# Mutating a minibinder against Regulator of sigma D

The target was Regulator of sigma D from Alteromonadales.

Target sequence: MLSQLEQAQQKWGGSHSVIDAWLAERQELLVLYYKVAGCSPTRNGKALPEQVDIQSFCQILMDYLSAGHFEIYDNIVEACQEKGPESAKLAQSLYPRITDTTDTALDFNDKYAEVNQETQELADFDNDLSVLGETLELRFQLEDELIDNLYSNHTE

Starting binder, 65 residues: SRELRKARFFAERYAGREISREEFFLLFVKFLRRQTDLSEEEIEEILDDIRRVIDEVFDEAEAAQ

All the structures and binding outcomes here came from computation, and none was measured.

## Helix 1 and the end of helix 2

Round 1 tried R13L, and what happened to predicted binding was that it went down. On helix 1, R13 had rested against target M62 and formed a salt bridge with D63. Leucine cannot pair with an acid, but the variant had no reliable pose, so the cause remained uncertain. The starting design stayed as the template, meaning the best design so far.

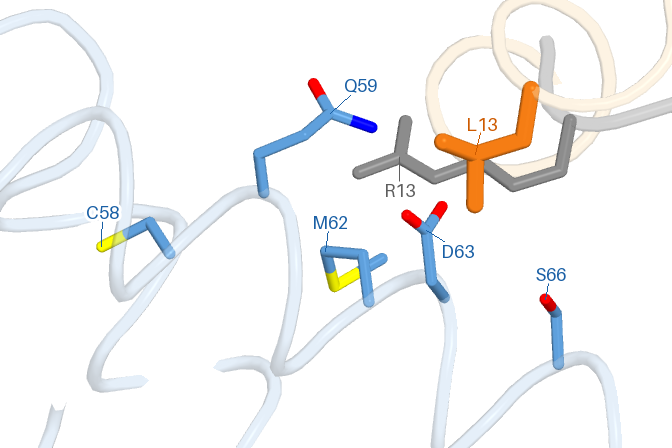
R13L near target M62, D63 and S66, with the old side chain in gray, the new one in orange and target residues in blue. Throughout, dashed lines are the polar contacts of just the one model drawn; the text follows the consensus of the predictions, so the two can differ.

In round 2, predicted binding by the R34N variant surpassed that of the template. R34, on helix 2, had bridged to target D74 and touched Y95. The asparagine gave up the bridge and lay against Y95 and T99, while binder F31 picked up target T102. A shorter side chain may have let this helix settle better. R34N was carried forward.

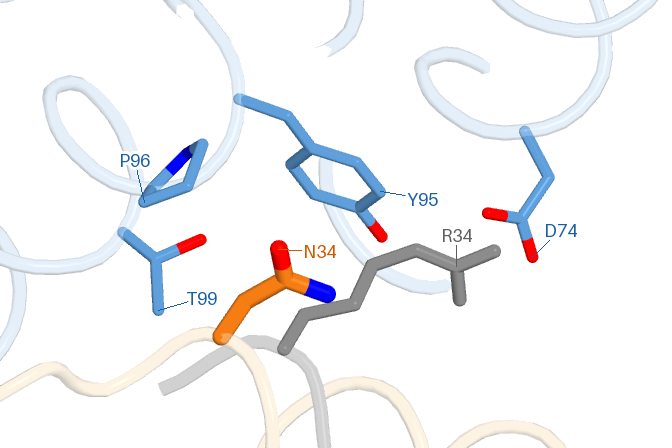
R34N with target D74, Y95, P96 and T99.

Round 3 paired K6W with R13V on helix 1, and the computed binding verdict was an improvement. K6 had bridged to target D103 and touched L106. Tryptophan kept both partners, now through a hydrogen bond in the case of D103, and extended to T99. V13 lost the D63 bridge but sat against M62 and S66. The broad indole plausibly covered more surface, though neither mutation could be credited alone. Both joined the template.

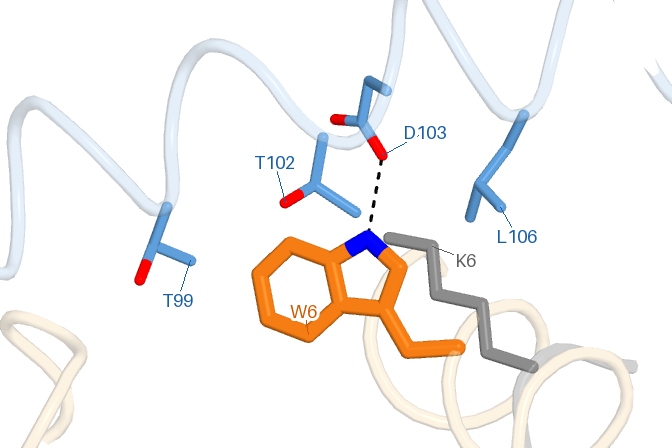
K6W with target T99, T102, D103 and L106.

## Away from the contact surface

Round 4 combined E12L and E41A, with essentially no predicted effect on binding. Neither position, on helices 1 and 3 respectively, held a lasting target contact before or after, which probably explained the indifference. The template was unchanged.

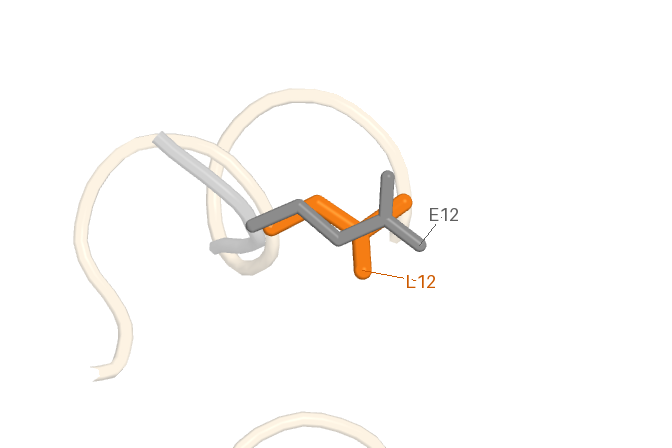
E12L, with no target residue near enough to draw.

## Around target F70 and L106

In round 5, F28L produced looser predicted binding than the template and was dropped. Both side chains at this helix 2 position touched target F70, but binder F10 lost target M62 and T102, and binder F9 lost D110. The larger ring may have helped hold helix 1 in place.

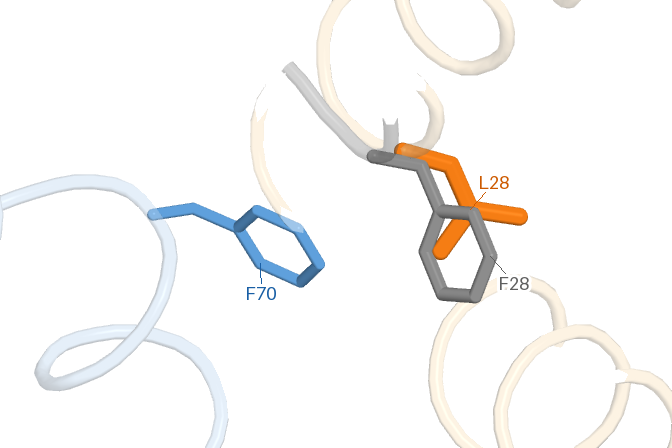
F28L beside target F70.

Here is what R17K plus F31V did in round 6: they lowered predicted affinity. R17, in the loop after helix 1, had formed a salt bridge with target D63, which the shorter lysine only grazed. F31 had spanned target H69, F70 and T99, whereas valine retained just F70, and binder W6 spread to H69 and T102. Either mutation could have been responsible, and the pair was discarded.

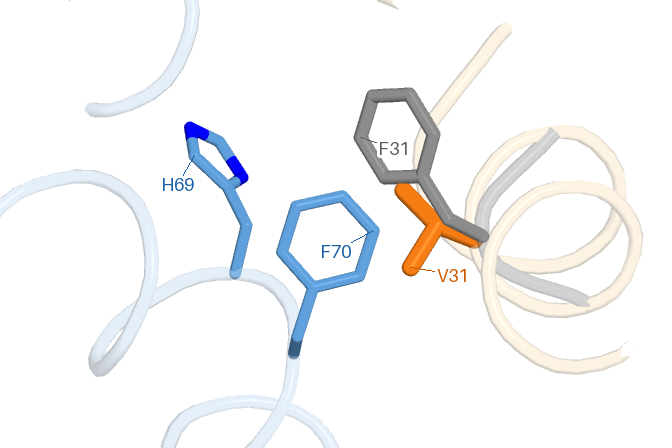
F31V with target H69 and F70, the old binder superimposed on the new pose.

With L27F and F31V in round 7, predicted binding went down sharply. On helix 2, F27 made fuller contact with target F70 than leucine had, while V31 again gave up H69 and T99. Binder F10 lost target M62 and T102, and binder K30 lost its bridge to D74. The added ring might have shifted its neighbors, but its effect was not isolated. The template stayed.

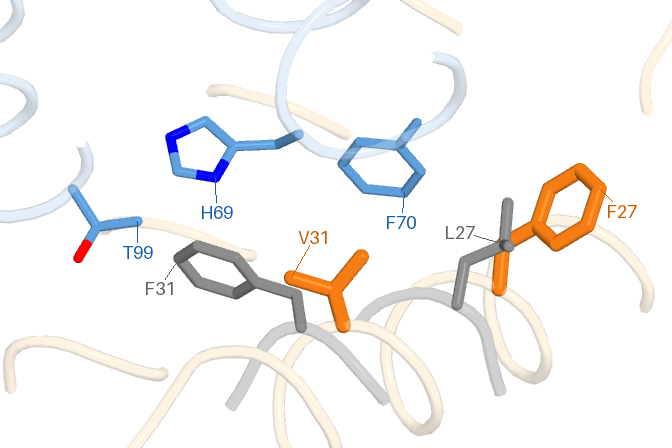
L27F and F31V with target H69, F70 and T99.

In round 8, modelled binding by the F9A, F31V variant surpassed that of the template. F9, on helix 1, had touched target M62, L106, N109 and D110, and alanine kept only L106. V31 held F70, W6 again reached H69 and T102, and binder R5 regained a bridge to D110. Those gains had also appeared in round 7, so the contacts did not readily explain the difference. The effect of F31V apparently depended on its companion mutation. F9A and F31V were both kept.

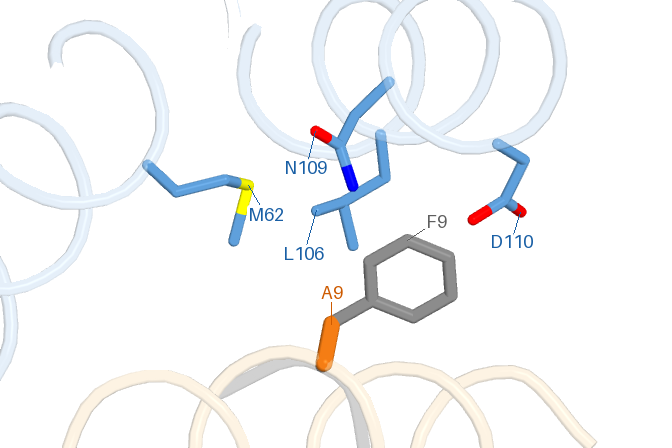
F9A with target M62, L106, N109 and D110.

## Around target T99

Round 9 tested T36M, and the predicted verdict was improved binding. At the end of helix 2, T36 had no persistent contact in this template, and methionine merely brushed target T99. Meanwhile, binder R2 gained a hydrogen bond to T99 and a salt bridge to D100, so the benefit may have been indirect. T36M entered the template.

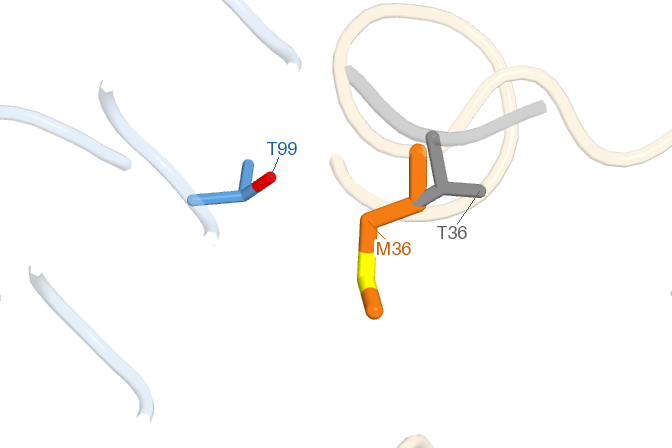
T36M beside target T99.

Round 10 brought W6I and V13Y, a strongly unfavorable pair for predicted binding. W6 had covered target H69, T99, T102 and L106 and hydrogen bonded to D103. Isoleucine, smaller and lacking a ring NH, only skimmed T99, D103 and L106. Y13 kept valine's M62 contact and added S66 and a hydrogen bond to D63, but binder Y14 and N34 lost their bonds to E71 and D74. Removing the indole was a likely cause, although tyrosine could have contributed. Neither was kept.

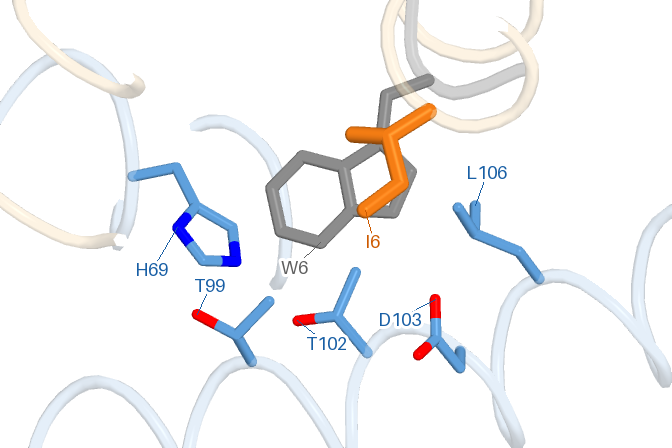
W6I with target H69, T99, T102, D103 and L106.

## Around target D74 and Y95

In round 11, N34Q with Q35F produced far looser predicted binding than the template, and both were dropped. N34 had by now formed a hydrogen bond with target D74, which the longer glutamine scarcely reached. Q35, next along helix 2, had hydrogen bonded to D74 and to both the backbone and side chain of H69, while lying against Y73 and Y95. Phenylalanine kept the tyrosine contacts, but its ring could not supply those bonds.

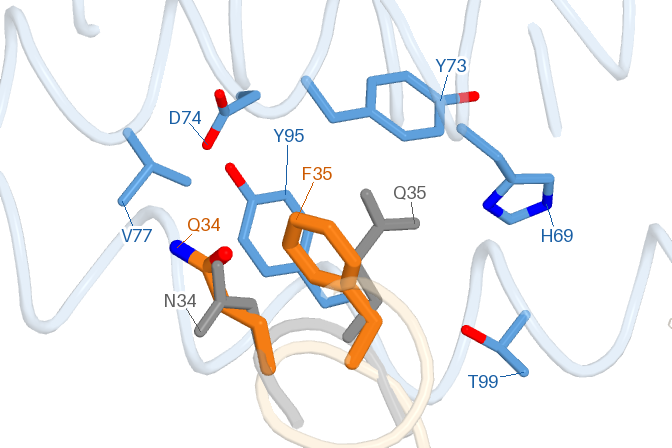
N34Q and Q35F with target H69, Y73, D74, V77, Y95 and T99.

Round 12 showed what Q35F did alone: it lowered predicted affinity, though less severely. The ring touched target H69, Y73 and Y95, and its backbone bonded to T99, yet the hydrogen bonds to H69 and D74 were again absent. That suggested this site needed a polar group, and that N34Q had added to the previous loss. Q35 stayed.

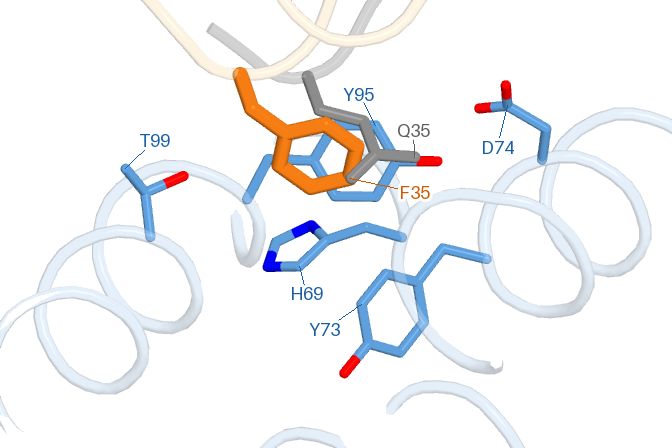
Q35F with target H69, Y73, D74, Y95 and T99.

## The start of helix 1, and helix 2

With R2K and L27N in round 13, predicted binding stayed about the same. R2 had hydrogen bonded to target T99 and bridged to D100 and D103, while lysine kept only D103. N27 made closer contact with target F70 than leucine had. The changes either mattered little or offset each other, and the template was retained.

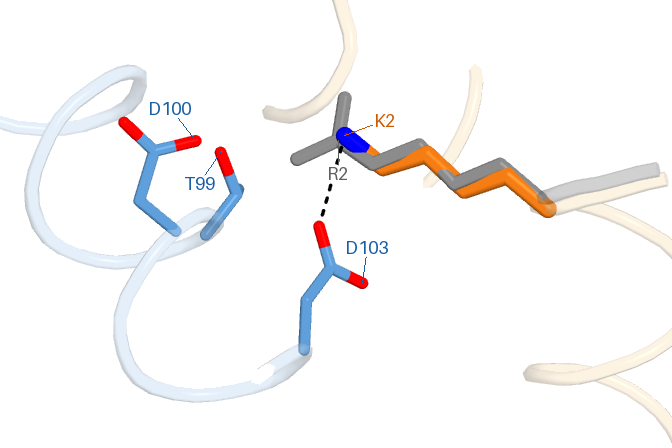
R2K with target T99, D100 and D103.

In round 14, predicted binding by the R5E variant resembled that of the template. R5 had bridged to target D107 and D110, lain against L106 and bonded to its backbone. Glutamate lost all that and put a negative charge near D107. The contacts did not explain this tolerance, though exposed salt bridges often contribute little in water. R5E was not adopted.

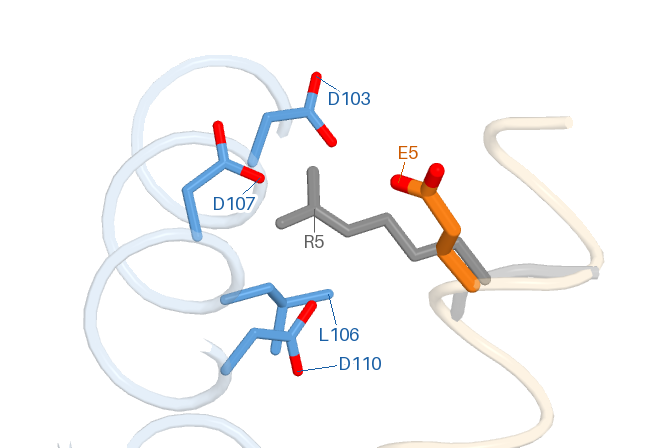
R5E with target D103, L106, D107 and D110.

Round 15 joined R5Y to N34Q, and the computed binding verdict was roughly steady. Tyrosine traded the salt bridges for hydrogen bonds to target D107 and the L106 backbone, and lay along L106, D107 and D110. Q34 lost the D74 hydrogen bond and only brushed D74 and Y95. N34Q was thus tolerable here, unless tyrosine masked a cost. The template stood.

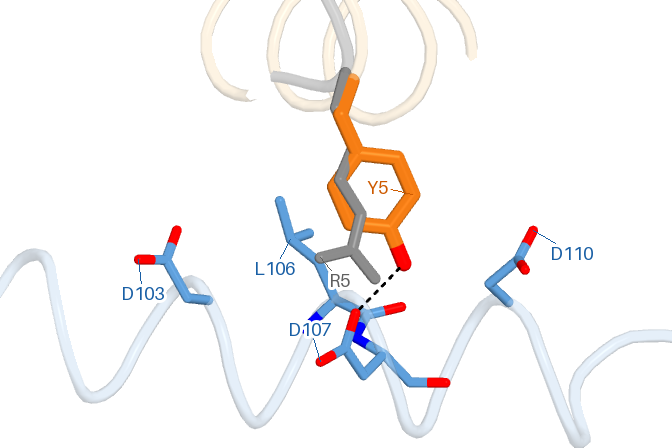
R5Y with target D103, L106, D107 and D110.

In round 16, Q35N was strongly unfavorable for predicted binding and was rejected. Asparagine has the same amide on a chain one carbon shorter. It hydrogen bonded to target Y95 and touched T99, but lost glutamine's bonds to H69 and D74, and binder R2 lost its bond to T99. Together with Q35F, this implied that both reach and polarity mattered.

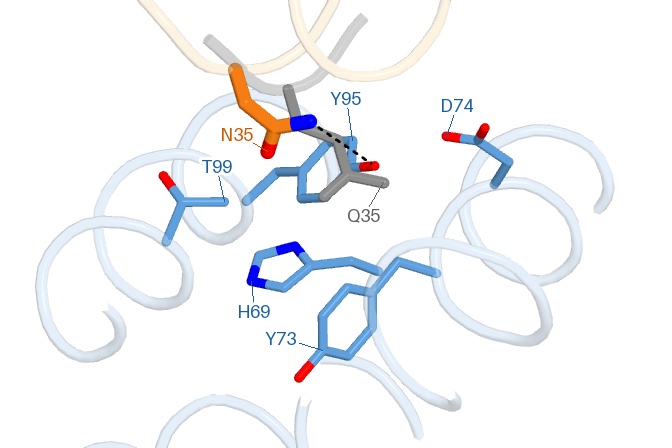
Q35N with target H69, Y73, D74, Y95 and T99.

## The whole interface

The best design was the round 9 template, carrying K6W, F9A, R13V, F31V, R34N and T36M. It was predicted to bind far better than the start, with a confidently modelled interface.

Final sequence: SRELRWARAFAEVYAGREISREEFFLLFVKVLRNQMDLSEEEIEEILDDIRRVIDEVFDEAEAAQ

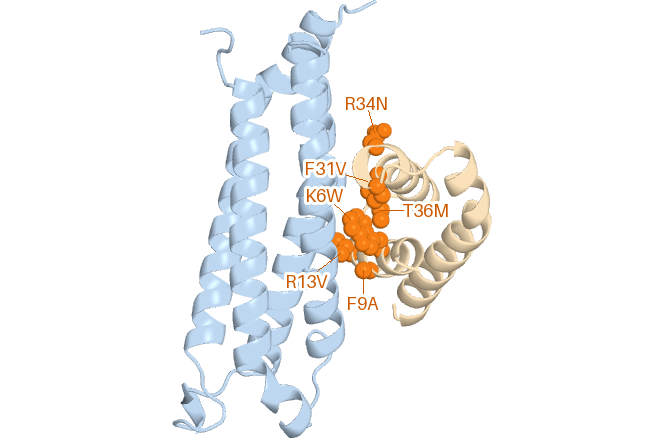
The final complex, with the target in pale blue, the binder in pale orange and the side chains that differ from the start as orange spheres.

The predictions favored a binder with an aromatic center and well-placed polar groups around it. Binder F10, Y14, F24 and F28 gathered at target F70, although only F28 was tested, and there phenylalanine beat leucine. The clearest preference was for glutamine at binder position 35, long and polar enough to reach target H69 and D74. Asparagine was preferred to arginine at 34, and methionine to threonine at 36.

With less certainty, because these mutations came in pairs, the predictions favored tryptophan at 6 across target H69, T99, T102, D103 and L106, valine at 13 against M62, arginine at 17 for D63, and small side chains at 9 and 31 together. Binder positions 2, 5, 12 and 41 looked permissive, so pairing every target acid with a positive charge seemed unnecessary. The changes to avoid, by these predictions, were Q35N, Q35F, F28L, R13L, W6I with V13Y, and F31V alongside R17K or L27F.